# Antibody variants against a Bacillaceae KTSC domain-containing protein

Target sequence: METVELNHGKLSYIEYDETNRHLHVHFKNGEYVIYYEVYKLDYVGFLSTKNYTEFFEERIEPRYPSRTIS

Starting antibody Fv: VH: EVQLVQSGAEVKKPGASVKVSCKASGYGFTRYYFHWVRQAPGQGLEWIGGINLDLDTTKYRQKFQGRVTMTADTSTSTVYMELSSLRSEDTAVYYCAREVRYERNGLDVNLIAVWGQGTLVTVSS VL: DVQVTQSPSSLSASVGDRVTITCRSSQSVPPRDRRNLLSWYLHKPGKAPQLLIYEISNRLSGVPDRFSGSGSGTDFTLTISSLQPEDFATYYCMQSYGRIATFGQGTKVEIK

Co-folded model of the target and the binder:
Amino acid sequence: METVELNHGKLSYIEYDETNRHLHVHFKNGEYVIYYEVYKLDYVGFLSTKNYTEFFEERIEPRYPSRTIS
Amino acid sequence: EVQLVQSGAEVKKPGASVKVSCKASGYGFTRYYFHWVRQAPGQGLEWIGGINLDLDTTKYRQKFQGRVTMTADTSTSTVYMELSSLRSEDTAVYYCAREVRYERNGLDVNLIAVWGQGTLVTVSS
Amino acid sequence: DVQVTQSPSSLSASVGDRVTITCRSSQSVPPRDRRNLLSWYLHKPGKAPQLLIYEISNRLSGVPDRFSGSGSGTDFTLTISSLQPEDFATYYCMQSYGRIATFGQGTKVEIK
Repeated sequence: METVELNHGKLSYIEYDETNRHLHVHFKNGEYVIYYEVYKLDYVGFLSTKNYTEFFEERIEPRYPSRTIS
Repeated sequence: EVQLVQSGAEVKKPGASVKVSCKASGYGFTRYYFHWVRQAPGQGLEWIGGINLDLDTTKYRQKFQGRVTMTADTSTSTVYMELSSLRSEDTAVYYCAREVRYERNGLDVNLIAVWGQGTLVTVSS
Repeated sequence: DVQVTQSPSSLSASVGDRVTITCRSSQSVPPRDRRNLLSWYLHKPGKAPQLLIYEISNRLSGVPDRFSGSGSGTDFTLTISSLQPEDFATYYCMQSYGRIATFGQGTKVEIK
């Protein structure tokens, strides 16, 4: 599982577990949320976007079930 | 559980601005997304916009872009919607609504399920 | 802008009747975008809107099982299998897409 630094808006870094389709999202304030059932196409789209916060808000946060870890 | 209590009714003249408050009370959650929806007399529900406190972002329906501002005061758990350059067609009941984390199959989804009581804003010429 | 159109705009029905309300969206909602799919709300004068159905067909906890939702693509249906006196209200479908919500015009259900 590879760490990808975003450092954009409130987003710090992400890690994608392709096998289980989990997207680990770490916020700059220390919050940590796991999004479940995340398709690889959305992860690749996330890496390719020019606006990480906008993509997250429109395509990840409202679409996928999640669990707040901390 | 979360309750939303909105500020009282307002009467404004055309060209003025109005700022409606929406205070969340009860148990708080770390993730907050608030929506504002209005209903003009004889009309249906109309989404105005929302504020995402987790991301510090706002999103407005294009029709309201440039006239609406949504802000929050996290220390008082209060969100605000300000609508400027009021016209008679802005007469409506304004609702705030909050996304809630709803558990389904051991995971959370976000639903617009908790609503304030509404605030009547009357714009009379 | 996304348009969401409901039919009918109003109807009258008796207690016990089966009521069907349809909703058509100008944007297709593919099955893989379930989280931003169509919802149904109930709204009575002087009260806040109440969520009934989310993600096309899921009843919110506490919503009676006489309410059901179905549909796909651009066409969606709310069904009340046996209308009760407390069900007179205006019903709205709402499509959420990319954090932008669009309500239908509403369907007023009058009980006679």

The site on this KTSC domain-containing protein includes an acidic helical stretch (E57, E58, E61) that leads through R63 and P65 into a strand (S66, R67, T68). Other strands contribute F27, E31 and Y36, and loops add K10 and E37. In the starting design, CDR-H2 faces the helix and K10, CDR-H3 lies along P65 and the following strand, CDR-L1 meets R63, and CDR-L3 reaches E61.

Antibody residues carry H: or L: for the heavy or light chain and are numbered sequentially along each, while target residues have no prefix. All structures and changes in binding come from computation rather than laboratory measurement. Each variant is built on and compared with the reference, the best design up to that point.

## 1. H:R101S/L:R99K

What happens when arginines in CDR-H3 and CDR-L3 become serine and lysine? The pair is predicted to destabilize the complex. In the reference, H:R101 only grazes S66 and T68, whereas L:R99 rests against E57 and P62 and forms a salt bridge with E61. Lysine keeps that positive charge but lacks arginine's broad guanidinium group. The variant cannot be placed reliably, and this comparison does not separate the substitutions.

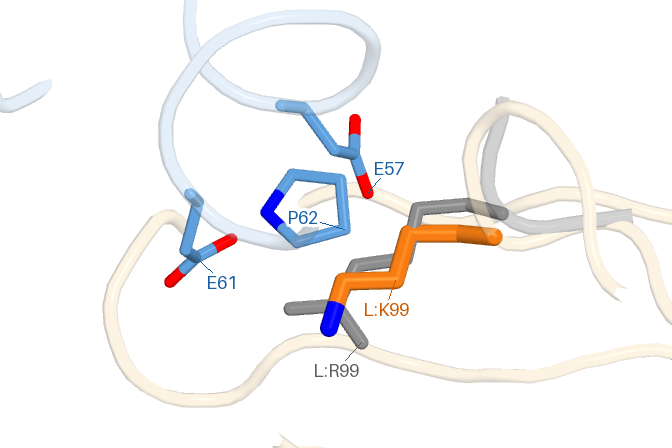
L:R99K overlaid on the reference pose, with the old side chain gray, the new one orange, and target residues E57, E61 and P62 blue. Here and below, any dashes link polar atoms that lie close in one sampled model; the text follows the consensus of the predictions, so the two can differ.

## 2. H:R31Y/L:R32K

How does the design fare with tyrosine in CDR-H1 and lysine in CDR-L1? It is less likely to bind, by the model. H:R31 has no lasting contact in the reference, and L:R32 merely brushes Y39. With no dependable structure for the variant, these contacts leave the loss unexplained.

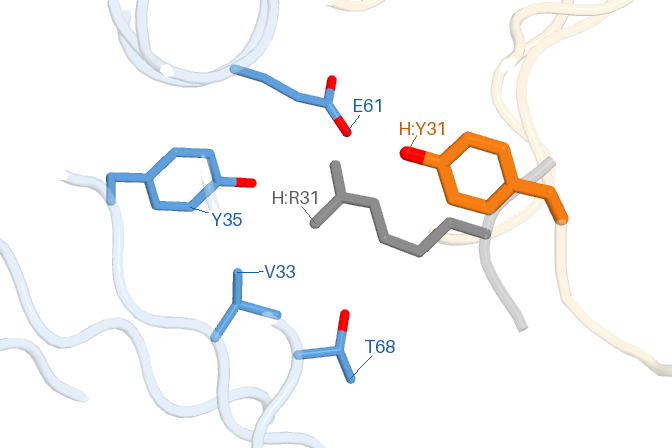
H:R31Y overlaid on the reference pose, with target residues V33, Y35, E61 and T68.

## 3. H:N52D

What follows from turning this CDR-H2 amide into an acid? The substitution is predicted to be damaging. H:N52 hydrogen-bonds to E61, and the variant has no clear binding mode. Aspartate lacks the amide's hydrogen-bond donor and brings negative charge toward an acidic helix, so repulsion is a likely cause.

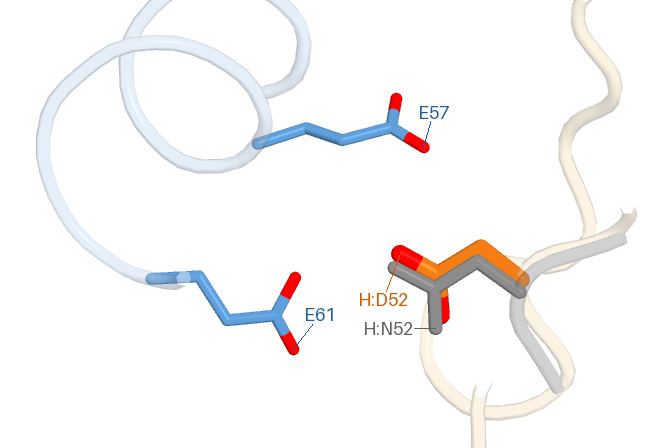
H:N52D overlaid on the reference pose, with target residues E57 and E61.

## 4. L:R35N

How does asparagine compare with arginine at this CDR-L1 position? By the model, it makes binding less likely. L:R35 forms a salt bridge with E37, hydrogen-bonds to the R63 backbone and lies against R63 and P65. The new contacts are uncertain, but a short, neutral side chain probably cannot span the same partners.

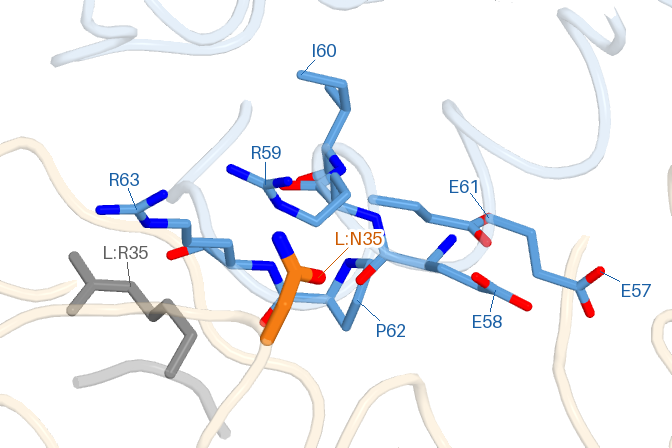
L:R35N overlaid on the reference pose, with target residues E57 through R63.

## 5. H:R101S

What does this CDR-H3 serine do on its own? It is predicted to destabilize the complex. The arginine's faint contact with S66 and T68 hardly explains this, and the serine variant gives no trustworthy structure. Because H:R101S is unfavorable alone, the effect of L:R99K in variant 1 stays unknown.

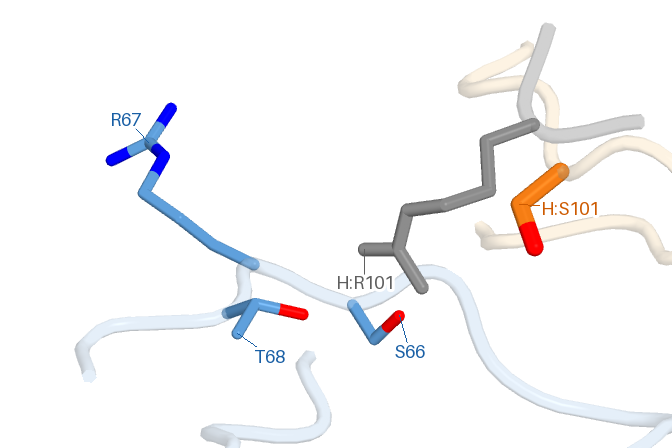
H:R101S overlaid on the reference pose, with target residues S66, R67 and T68.

## 6. H:L107F/L:N36E

What comes of pairing an aromatic ring in CDR-H3 with an acid in CDR-L1? The combination is predicted to be damaging, so the starting design remains the reference. H:L107 sits against Y36 and P65, while L:N36 has no consistent target partner. The variant's placement is unresolved, and this result alone cannot assign blame.

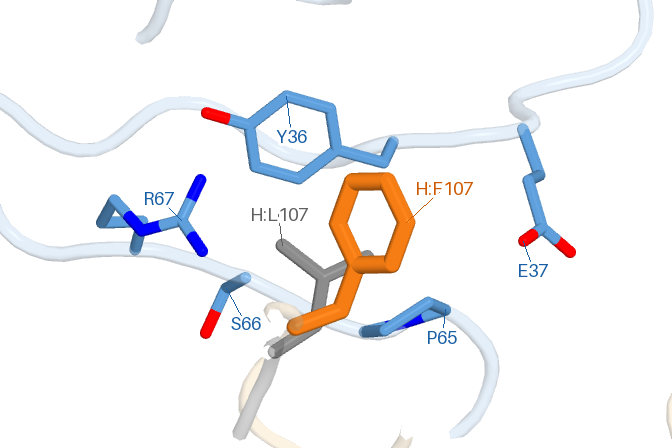
H:L107F with target residues Y36, E37, P65, S66 and R67.

## 7. H:L107F/L:D33G

What if the same phenylalanine comes with a glycine in CDR-L1? This pair is predicted to stabilize the complex greatly, and the variant becomes the reference. H:F107 keeps leucine's partners, Y36 and P65, whose rings generally suit an aromatic neighbor. L:G33 gives up the aspartate's salt bridge with R63 and only skims P65.

The antibody also shifts. H:R31 now meets F27, H:T57 presses on E57, and the H:L53 backbone hydrogen-bonds to K10. Meanwhile, H:N52 loses its bond to E61, and L:R35 its bonds to E37 and the R63 backbone. Neither substitution can take sole credit from this comparison.

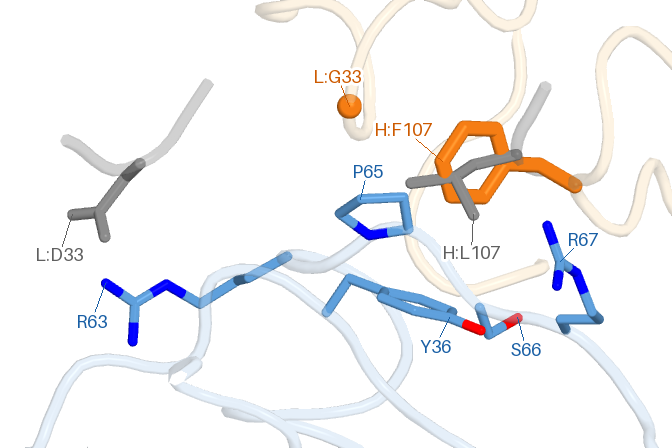
H:L107F/L:D33G with target residues Y36, R63, P65, S66 and R67.

## 8. H:D108S

How does the complex respond to serine in place of this CDR-H3 aspartate? Strong destabilization is predicted. H:D108 pairs backbone to backbone with S66, hydrogen-bonds to S66, T68 and the T68 backbone, and fits against S66 through T68. Serine may be too short to sustain this network, although the variant has no reliable structure to confirm that.

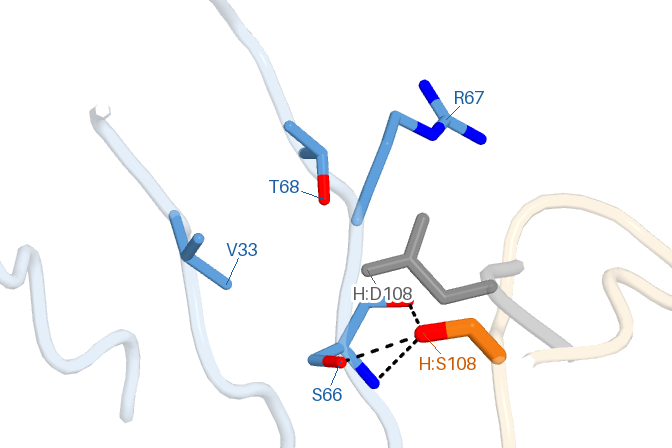
H:D108S with target residues V33, S66, R67 and T68.

## 9. H:D56F

What is the effect of exchanging a CDR-H2 aspartate for phenylalanine? The variant is far less likely to bind, by the model. H:D56 lies against K10 and forms a salt bridge with it. No convincing arrangement emerges with phenylalanine, whose bulky, uncharged ring plausibly fits this polar spot poorly.

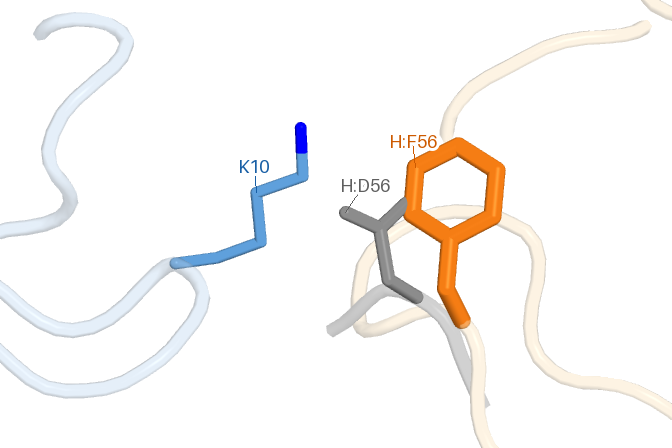
H:D56F with target residue K10.

## 10. H:R31K

Does it matter which basic residue occupies this CDR-H1 position? Lysine is predicted to be tolerated, with little change either way, and the reference keeps arginine. H:R31 contacts F27 and forms a salt bridge with E31, whereas H:K31 only grazes N29 and E31. Elsewhere, L:R34 gains contact with Y64 and H:L53 loses its bond to K10. The arginine's contacts therefore appear dispensable.

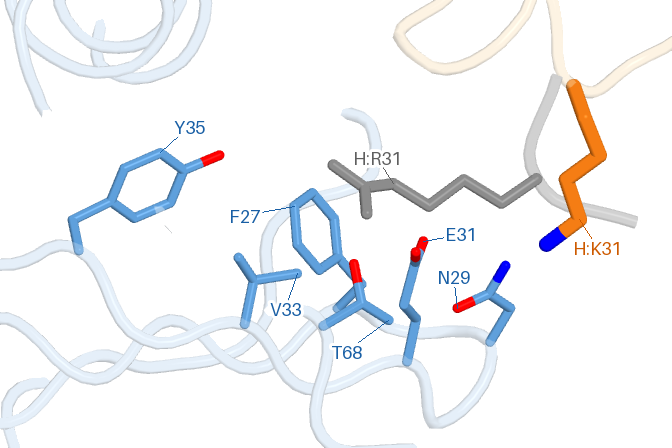
H:R31K with target residues F27, N29, E31, V33, Y35 and T68.

## 11. H:D56N/H:R101E

What results from neutralizing a CDR-H2 charge and reversing one in CDR-H3? Together, these substitutions are predicted to be severely damaging. In the reference, H:D56 pairs with K10 and H:R101 leans on T68, but the variant's contacts cannot be established. Either substitution could be responsible, as neither is tested alone.

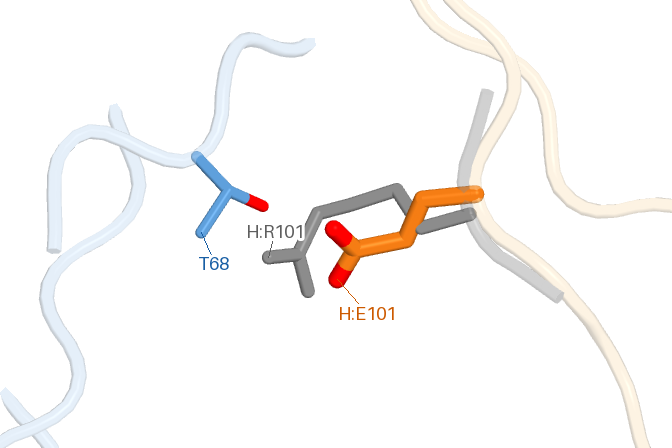
H:R101E overlaid on the reference pose, with target residue T68.

## 12. L:G33D

What happens when aspartate returns to this CDR-L1 position? It is predicted to be advantageous and is carried forward. Where glycine only skims P65, L:D33 settles against R63 and restores the salt bridge. L:R34 gains a backbone pairing with R63, H:N52 hydrogen-bonds to E57, and H:R31 leaves F27.

The new reference differs from the start only by H:L107F. That credits the predicted gain in variant 7 to phenylalanine and points to L:N36E as the liability in variant 6.

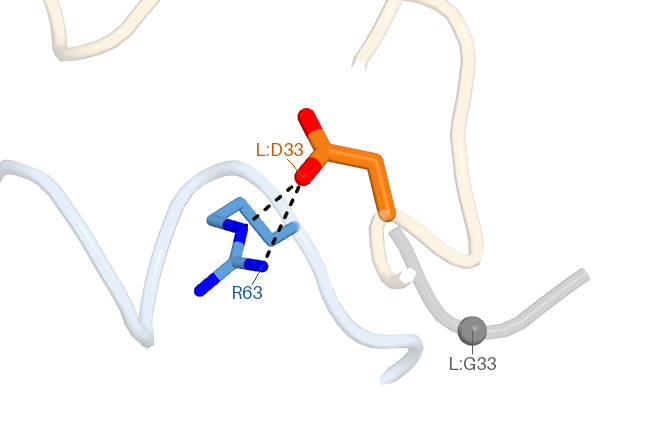
L:G33D with target residue R63, the earlier antibody overlaid on the new pose.

## 13. H:D108N/L:R32F

How do an amide in CDR-H3 and a ring in CDR-L1 fare together? They are predicted to destabilize the complex. H:N108 keeps the backbone pairing and the hydrogen bonds to S66 and T68, but loses the aspartate's contact with R67 and its bond to the T68 backbone. L:F32 rests on Y39, as the arginine does. H:N105 and H:F107 gain strand contacts, while H:N52 loses its bond to E57 and H:D56 its salt bridge with K10. A looser fit at H:N108 may contribute, but its effect is not isolated.

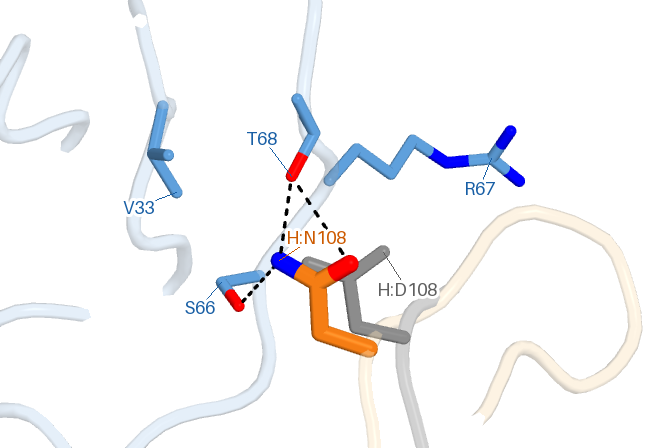
H:D108N with target residues V33, S66, R67 and T68.

## 14. H:D54R

What does reversing this CDR-H2 charge do? Binding becomes more likely, by the model, and the variant takes over as the reference. H:D54 scarcely reaches K10, whereas H:R54 lies against F27 and forms salt bridges with E31 and E61. A long, positive side chain seems to suit the space between these acids, apparently outweighing the loss of the salt bridge from H:D56 to K10.

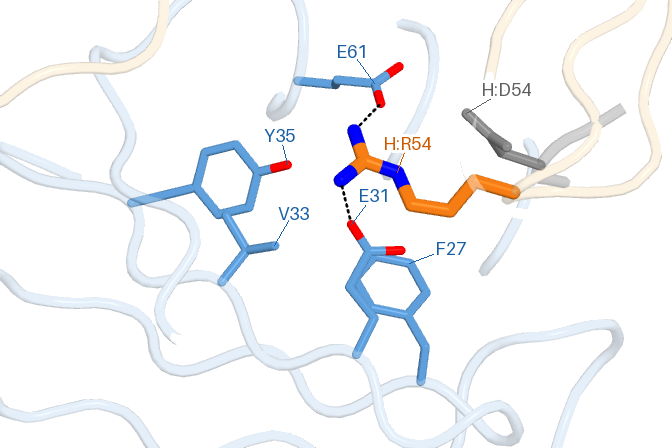
H:D54R with target residues F27, E31, V33, Y35 and E61.

## 15. H:L55K

What about a positive charge at the neighboring position? Lysine is predicted to be highly damaging. H:L55 nestles against F27, F56 and E57, and the variant finds no well-defined placement. Despite the nearby acid, the aromatic surface probably calls for a nonpolar partner, since burying a charge there would be costly.

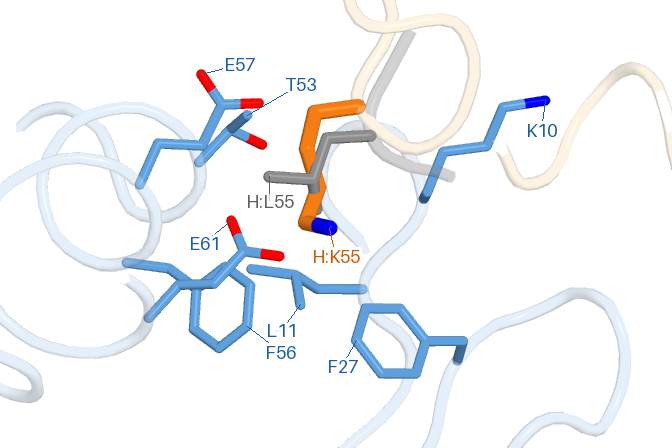
H:L55K with target residues K10, L11, F27, T53, F56, E57 and E61.

## 16. H:R101T

How does threonine compare with this CDR-H3 arginine? It is predicted to destabilize the complex, so arginine stays. H:R101 rests on T68, but H:T101 makes no persistent contact, and H:D108 loses a hydrogen bond to S66 as other contacts rearrange. Given the similar result with serine, arginine's length or charge may help seat the loop along the strand.

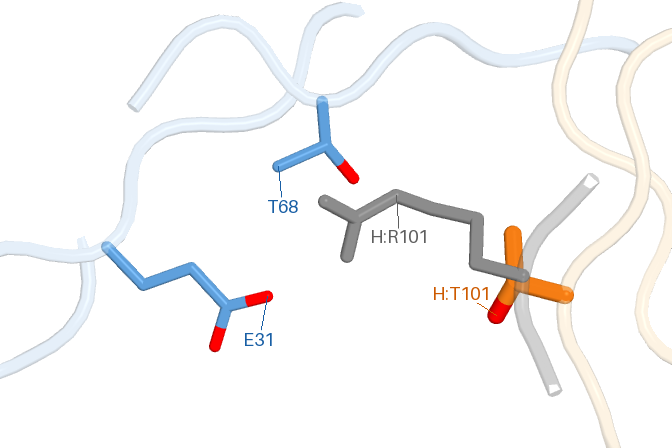
H:R101T with target residues E31 and T68.

## What the predictions favor

The best design overall is variant 14, which carries H:D54R/H:L107F. It has a confidently modelled interface and is predicted to be far more likely to bind than the start.

Its sequence: VH: EVQLVQSGAEVKKPGASVKVSCKASGYGFTRYYFHWVRQAPGQGLEWIGGINLRLDTTKYRQKFQGRVTMTADTSTSTVYMELSSLRSEDTAVYYCAREVRYERNGFDVNLIAVWGQGTLVTVSS VL: DVQVTQSPSSLSASVGDRVTITCRSSQSVPPRDRRNLLSWYLHKPGKAPQLLIYEISNRLSGVPDRFSGSGSGTDFTLTISSLQPEDFATYYCMQSYGRIATFGQGTKVEIK

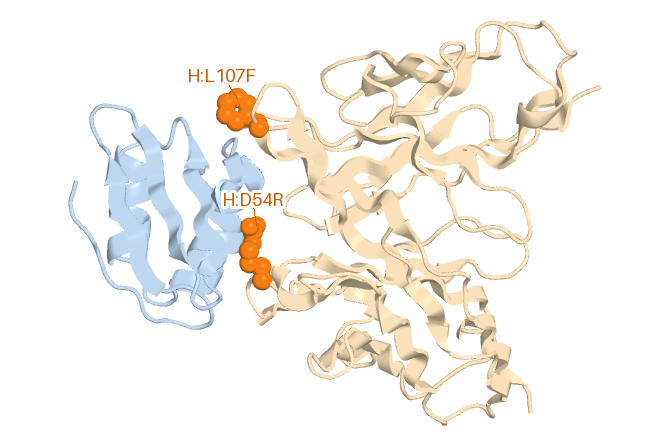
The whole final complex, with the target pale blue, the antibody pale orange, and the H:D54R/H:L107F side chains as orange spheres.

In CDR-H3, the predictions favor an aromatic H:F107 against Y36 and P65, an aspartate at H:D108 to hydrogen-bond along S66 to T68, and the long H:R101 beside T68. In CDR-H2, they favor positive H:R54 between E31 and E61, nonpolar H:L55 on F27 and F56, and small, acidic H:D56 beside K10. The acidic helix is met by the hydrogen-bonding H:N52 and H:T57 and the basic H:K59 and L:R99. Near R63, acidic L:D33 is preferred to glycine, while H:R31 can also be lysine.

The predictions argue against an acid in place of H:N52 or L:N36, lysine in place of H:L55, a bulky ring in place of H:D56, and shorter side chains at H:R101, H:D108 or L:R35. Charge appears to help where it meets an opposite charge, provided the target's aromatic and proline surfaces keep their nonpolar partners.